# Shaping a minibinder against an HD family phosphohydrolase

The target, an HD family phosphohydrolase from Erysipelotrichales (possibly one domain of it): MRKKLNTLMKTMIDYYEGDPKRIQHFIKVASLAKEIASLEDCDKEVMHLVEATGYVHDIGIRKAEKEVGYSTPKLQEEYGPDLAKEMMEKLHFKADFIDRVCFIVGHHHTIKAVDGLDFQIIIEADFLVNAYEDDMPKSAIINARDHFFKTASGIAIINAMFGLDK

The starting minibinder, 84 residues long: MSERNREALDILDEYKDLLDELVGFGDAGWIYRLRREVKAEKRDITDNDKDRLLDVADQMAEHGDLEDETEERLEEFAERIRNM

Folding the sequences together gives this model.
Amino acid sequence: MRKKLNTLMKTMIDYYEGDPKRIQHFIKVASLAKEIASLEDCDKEVMHLVEATGYVHDIGIRKAEKEVGYSTPKLQEEYGPDLAKEMMEKLHFKADFIDRVCFIVGHHHTIKAVDGLDFQIIIEADFLVNAYEDDMPKSAIINARDHFFKTASGIAIINAMFGLDK
Amino acid sequence: MSERNREALDILDEYKDLLDELVGFGDAGWIYRLRREVKAEKRDITDNDKDRLLDVADQMAEHGDLEDETEERLEEFAERIRNM
Repeated sequence: MRKKLNTLMKTMIDYYEGDPKRIQHFIKVASLAKEIASLEDCDKEVMHLVEATGYVHDIGIRKAEKEVGYSTPKLQEEYGPDLAKEMMEKLHFKADFIDRVCFIVGHHHTIKAVDGLDFQIIIEADFLVNAYEDDMPKSAIINARDHFFKTASGIAIINAMFGLDK
Repeated sequence: MSERNREALDILDEYKDLLDELVGFGDAGWIYRLRREVKAEKRDITDNDKDRLLDVADQMAEHGDLEDETEERLEEFAERIRNM
């Protein structure tokens, strides 16, 4: 598993060649998702799943930009799953693992589709990275914490990272 | 600043509380960056930005579990963006 995950990260770096913002984004998302999963005492399978999902969750952006001229949440959810599946099948990930990653990728901008702790962890990790990269105001960060964060560990991290009152 | 840029800033400012509430849905984070860059005159609002704003609003309305009042305000926001 560790070798496959390291190869997946390298494959994603090559996929986004020349786009350091996108590359650093998915590395940060994967790292934060692993940390939240570890602090929530998730098993190894969940920790591997959130790492892989973190690497590939934005895989649909490049296709959306090439075909439509820009990317939206809807386009990312439409284009991402098949691209992630193709990449991960070539790297010999198990079908059940790929199916779960692809489900999260296809719904990662759809809050009502969140159906498990693995998916919730990706939502929280992605927001932590986006909040800094997009320089979001504290009011928006507080609102997201209060309405969309559910893990104790993700809440502790958002509070520490952005200097929020508990 | 162009009239279009000023109108866009006025709309984004009027609906800021709505966007703050919906930050977990869609691509709300980039909207704060867009507003900041347009306000600083570092870029102009484009037709692609307008289309992206409408796609985010549509996804929020269609897939969000929104109260009636919030959904009504979101539809008003989308109409303002369409007419921009």

The site has two main patches. Binder helix 3 lies along the target stretch around Y70 and T72, while helices 1 and 2 and their connecting loop meet the target between D134 and F148. All structures and outcomes here are computed, with no affinity measurements behind them. Each variant is made from the incumbent, the best design so far, and compared with it.

## Helix 3 and the rim of the site

The first swap is Q59E, in helix 3, where the glutamine rests against target P73. Predicted affinity is higher, and the variant becomes the incumbent. E59 hydrogen-bonds to target T72 and the backbone of K74, and binder D55 shifts from target T72 to Y70. A carboxylate is a strong hydrogen-bond acceptor, which probably suits these donors.

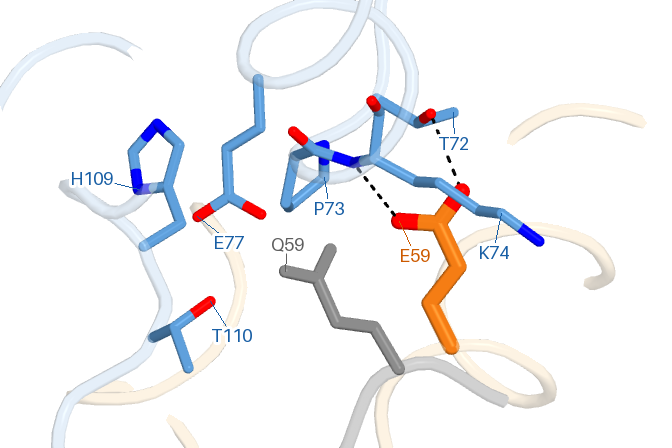
Q59E beside target T72, P73 and K74, with the old side chain gray, the new one orange and target residues blue. Dashes in these pictures mark polar contacts in a single prediction; only those that persist from model to model count as bonds in the text.

E21L, N48M and E62L come together. E21 in helix 1 makes a backbone hydrogen bond with target N143; in helix 3, N48 touches target Y70 and E62 pairs with target K74. This variant has lower predicted affinity and is dropped. M48 reaches target G69 as well as Y70, but both leucines only graze the surface, and E59 loses target T72. The forfeited polar contacts may outweigh the added packing.

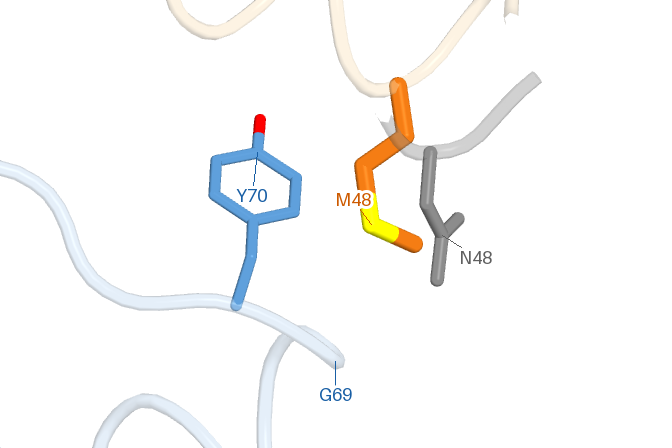
N48M beside target G69 and Y70.

The next variant combines G29D, R36Q and R52L. In helix 2, G29 skims target D134 and M136, and R36 forms a salt bridge with target D135. R52, in helix 3, lies against target Y70 and hydrogen-bonds to the S71 backbone. Predicted affinity is far lower, and the swaps are discarded. No reliable complex emerges. Removing two arginines while adding an acid near target D134 offers several possible causes.

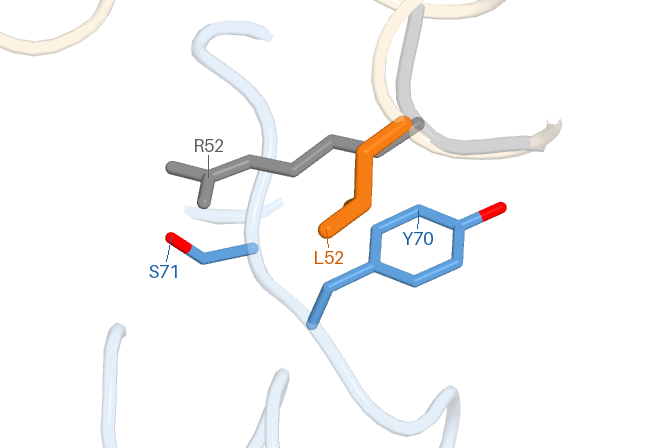
R52L near target Y70 and S71, overlaid on the incumbent's pose.

E21N alone revisits the residue bonded to target N143. Predicted affinity is essentially unchanged, so E21 stays. The asparagine only brushes target N143 and F148, suggesting that the original bond contributes little.

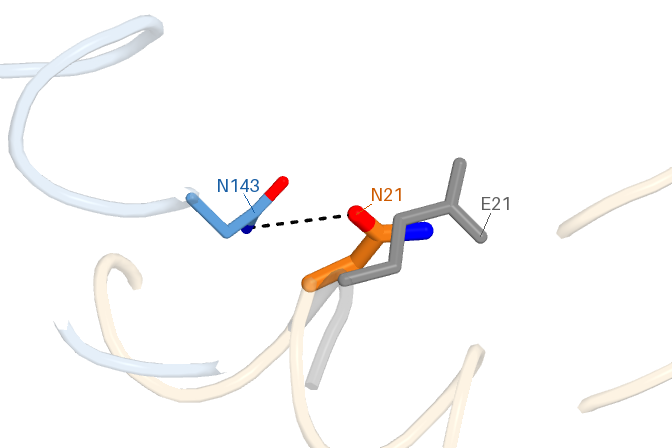
E21N beside target N143.

D51N changes a helix 3 residue lying against target Y70. The result is higher predicted affinity and a new incumbent. N51 keeps that contact, while binder Y32 gains target M136 and binder F25 loses target I111. A neutral amide may be easier to bury against a ring than a charge, though the contacts do not settle this.

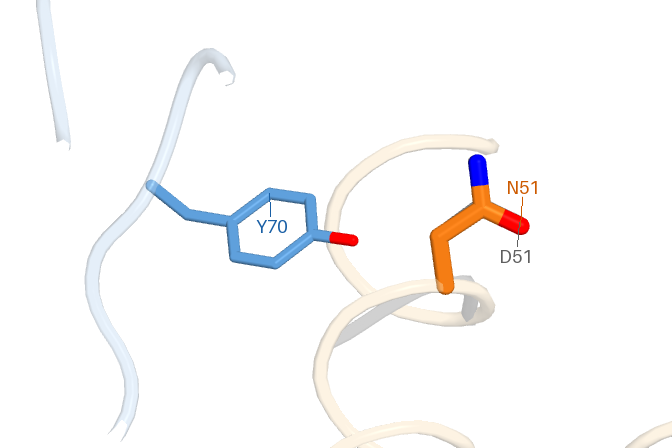
D51N beside target Y70.

## Helix 2 and the flanking contacts

Y32L replaces the helix 2 tyrosine that covers target M136, P137 and A140. Predicted affinity comes out lower, and the tyrosine is retained. Leucine makes only glancing contact with target P137, and binder D20 loses its bond to target S139. The smaller side chain seems unable to span this nonpolar patch.

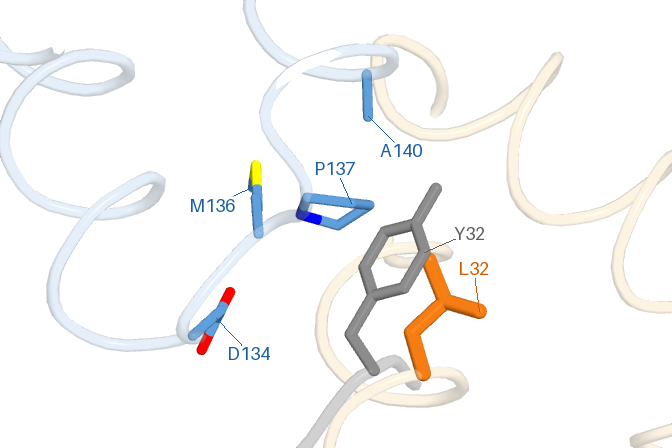
Y32L near target M136, P137 and A140.

V23A and H63K are made together. V23, in the loop after helix 1, sits against target M136 and A140; H63 in helix 3 has no persistent contact in the incumbent. With higher predicted affinity, the pair is carried forward. A23 touches the target only lightly, whereas K63 forms a salt bridge with target E77 and hydrogen-bonds to T110 and the H109 backbone. The lysine is the likelier contributor, but neither swap is tested alone.

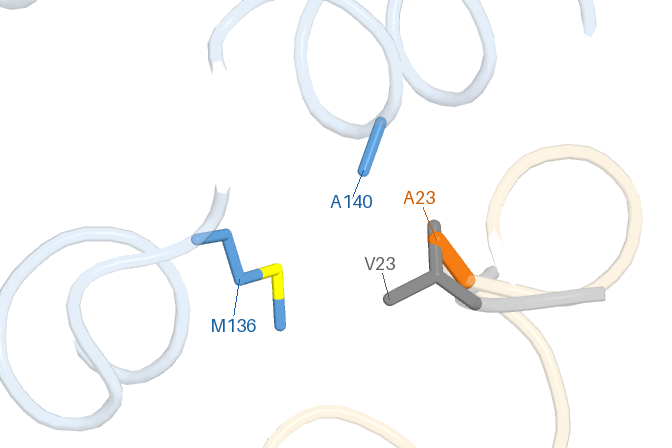
V23A beside target M136 and A140.

V56I enlarges a helix 3 residue that contacts target T72. Predicted affinity is much lower, so the incumbent stands. The model finds no convincing pose, leaving the cause unclear.

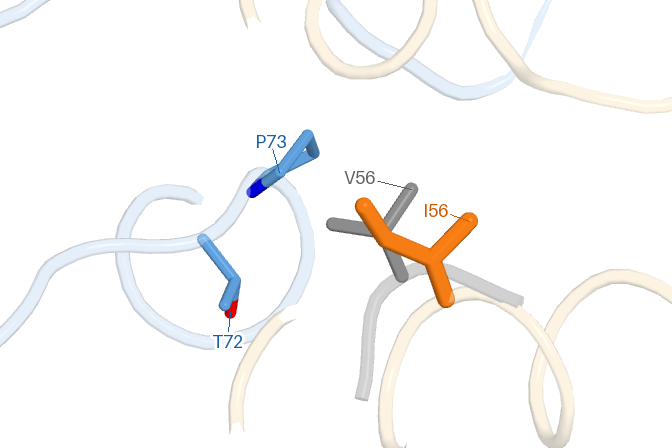
V56I near target T72 and P73.

A28I alters a helix 2 alanine with no lasting target contact. Here too predicted affinity is far lower, and the swap is rejected. No dependable pose results; the bulky, branched side chain might disturb the binder's own packing.

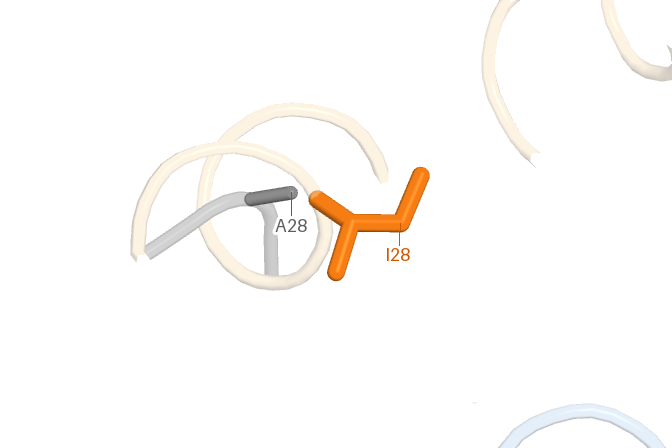
A28I, with no target residue close enough to draw.

D44T, in the loop before helix 3, accompanies M60I within that helix. Neither original residue steadily touches the target. The variant is set aside with much lower predicted affinity. Its placement is uncertain, and an effect on the binder's fold is only a guess.

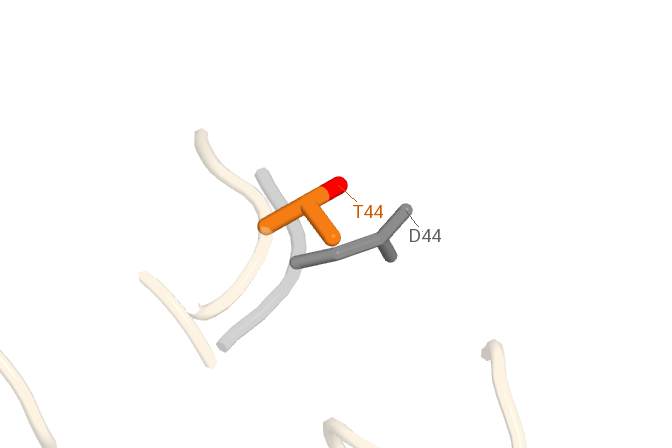
D44T, with no target residue within drawing range.

## The loop after helix 1 and the Y70 patch

G24A and D27E, both in the loop after helix 1, are combined with R52K. G24 skims target F127, A144 and F148; D27 touches target P73 and hydrogen-bonds to Q76; R52 holds target Y70 and S71. Predicted affinity hardly moves, and none is adopted. A24 now meets target N143 and H147, but E27 loses the Q76 bond, K52 loses the S71 bond, and K63 parts from target E77. Gains and losses may cancel.

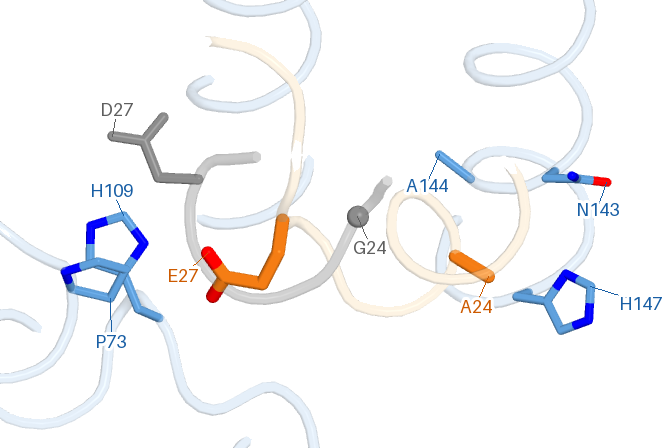
G24A and D27E near target P73, N143 and H147, with the old binder overlaid on the new pose.

Another variant joins K16E, D27G and V56I. K16 in helix 1 grazes target S139, D27 meets target P73 and Q76, and V56 contacts target T72. Predicted affinity is higher, and all three enter the incumbent. The contacts do not explain this: E16 has no steady partner, and G27 and I56 merely brush target P73. Since V56I alone was so costly, its effect evidently depends on context. Glycine at 27 may make room for it.

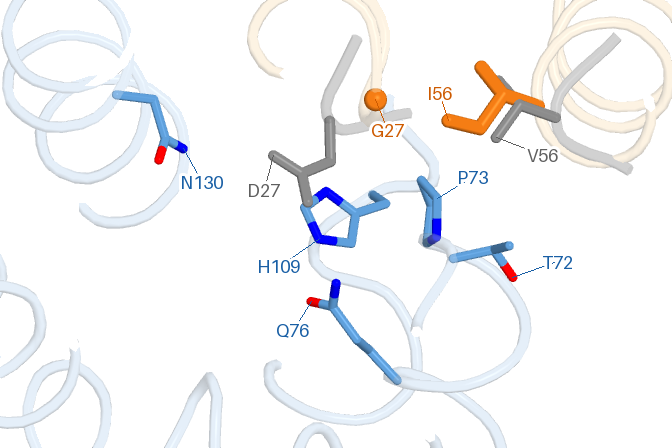
D27G and V56I near target T72, P73 and Q76.

R52M swaps out the arginine that lies on target Y70 and bonds to the S71 backbone. Far lower predicted affinity keeps arginine in place. Methionine preserves the ring contact but has neither a charge nor a side-chain donor. Because lysine was tolerated, albeit with other swaps, positive charge may matter more than that particular bond.

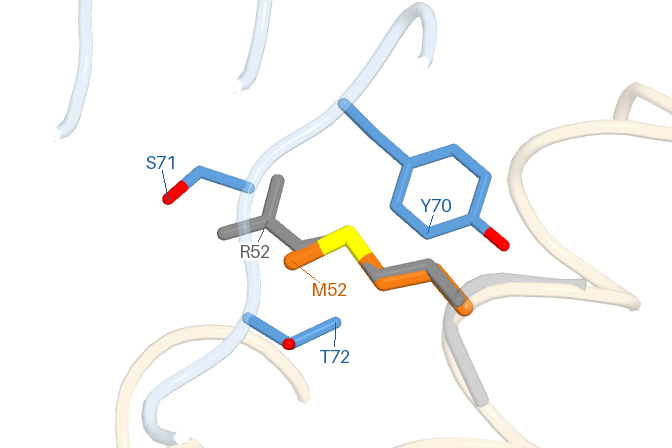
R52M beside target Y70, S71 and T72.

R52W puts an aromatic side chain at the same contact with target Y70 and S71. Again predicted affinity is much lower, and R52 remains. No trustworthy pose is found, consistent with a preference for a flexible, positive residue.

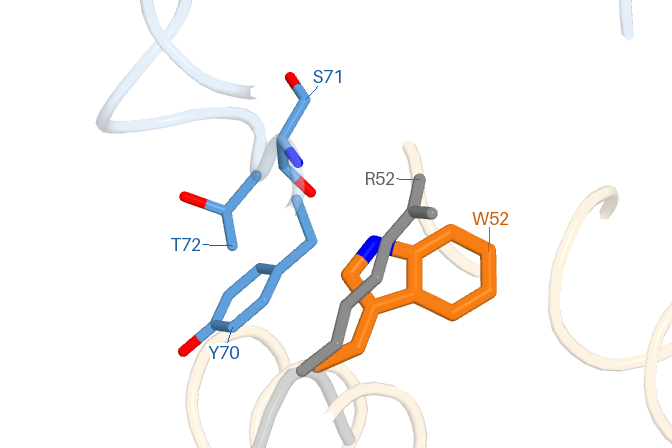
R52W near target Y70, S71 and T72, overlaid on the incumbent's pose.

## The surface from M136 to F148

G24E and Y32R change the glycine near target F148 and the tyrosine over target M136, P137 and A140. Predicted affinity is far lower, and neither is kept. E24 contacts target F148, which binder F25 loses, while both R32 and A23 lose target A140. Charged groups probably fit poorly on this nonpolar surface.

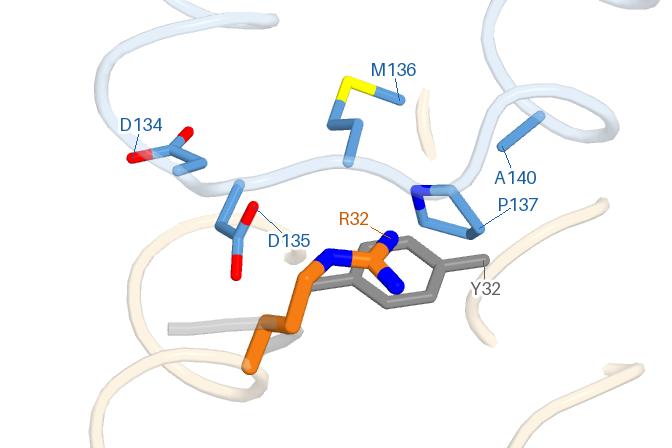
Y32R near target M136, P137 and A140.

F25Y adds a hydroxyl to the loop residue resting on target F148. Predicted affinity is about the same, so phenylalanine stays. Tyrosine makes the same contact, suggesting that either ring serves.

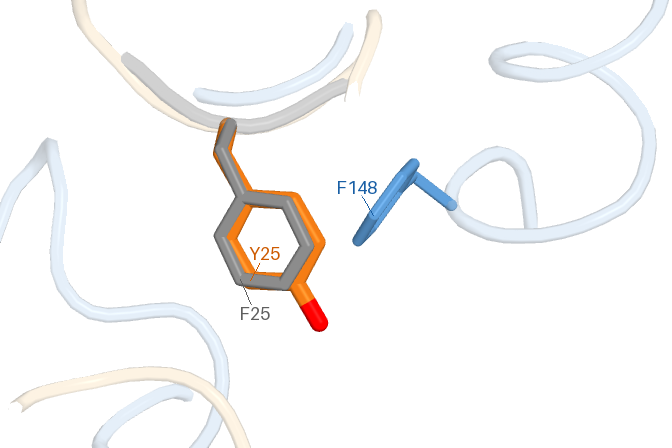
F25Y beside target F148.

D20V replaces a helix 1 aspartate that hydrogen-bonds to target S139 and touches A140. This gives higher predicted affinity and is carried forward. Valine keeps only its packing against target S139. Sparing a charge from partial burial may be worth more than the bond.

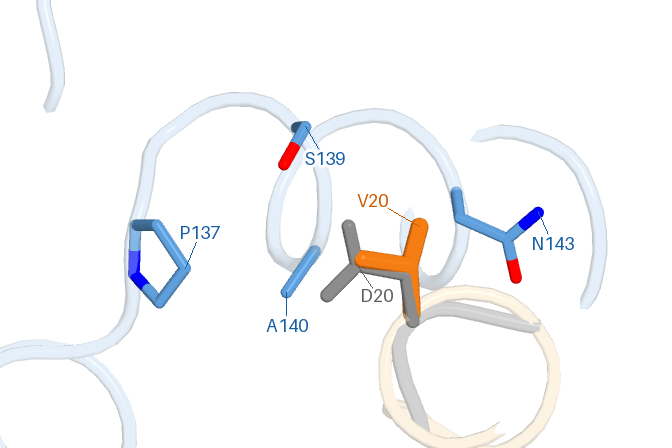
D20V near target S139, A140 and N143.

Y32R alone again replaces the ring covering target M136, P137 and A140. Predicted affinity is lower, and the incumbent holds. Arginine misses target A140, and binder R36 loses its salt bridge to target D135. As with leucine, incomplete coverage is a plausible cause. The larger loss alongside G24E suggests that glutamate added a penalty, though the incumbents differ.

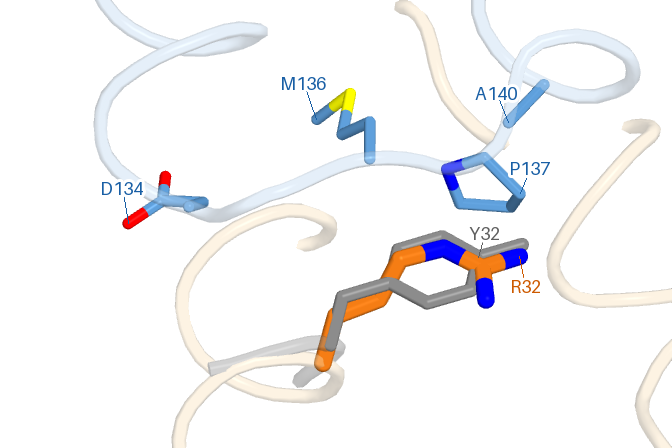
Y32R near target D134, M136, P137 and A140.

## What the target asks of a binder

The best design carries K16E, D20V, V23A, D27G, D51N, V56I, Q59E and H63K: MSERNREALDILDEYEDLLVELAGFGGAGWIYRLRREVKAEKRDITDNDKNRLLDIADEMAEKGDLEDETEERLEEFAERIRNM

Its predicted affinity is far higher than that of the starting design, and its interface is modelled with confidence.

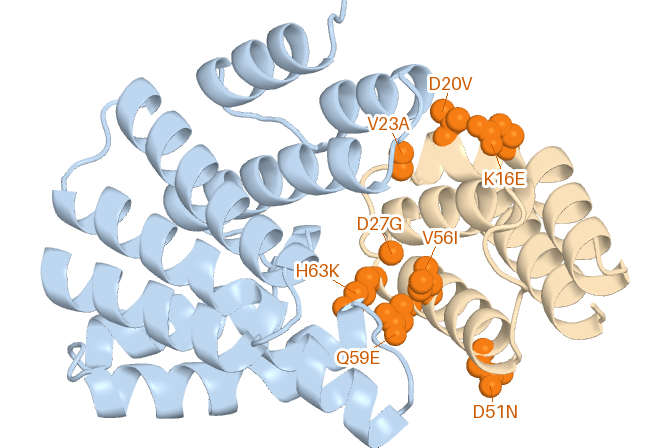
The final complex, with the target pale blue, the binder pale orange and side chains that differ from the start as orange spheres.

Along helix 3, the predictions favor surrounding target Y70 with N48, a neutral N51, a positive R52 and D55. Farther along, E59 accepts hydrogen bonds from target T72 and K74, E62 pairs with target K74, and K63 reaches target E77 and T110.

On the other patch, they favor an aromatic Y32 across target M136, P137 and A140, a ring at binder position 25 against target F148, and valine at 20 beside target S139. Binder R33 and R36 complement target D134 and D135, although neither is tested alone.

The predictions argue against hydrophobic replacements for R52, leucine or arginine at 32, isoleucine at 28 and probably glutamate at 24. Isoleucine at 56 is favored only in company with K16E and D27G, so it should not be transferred by itself.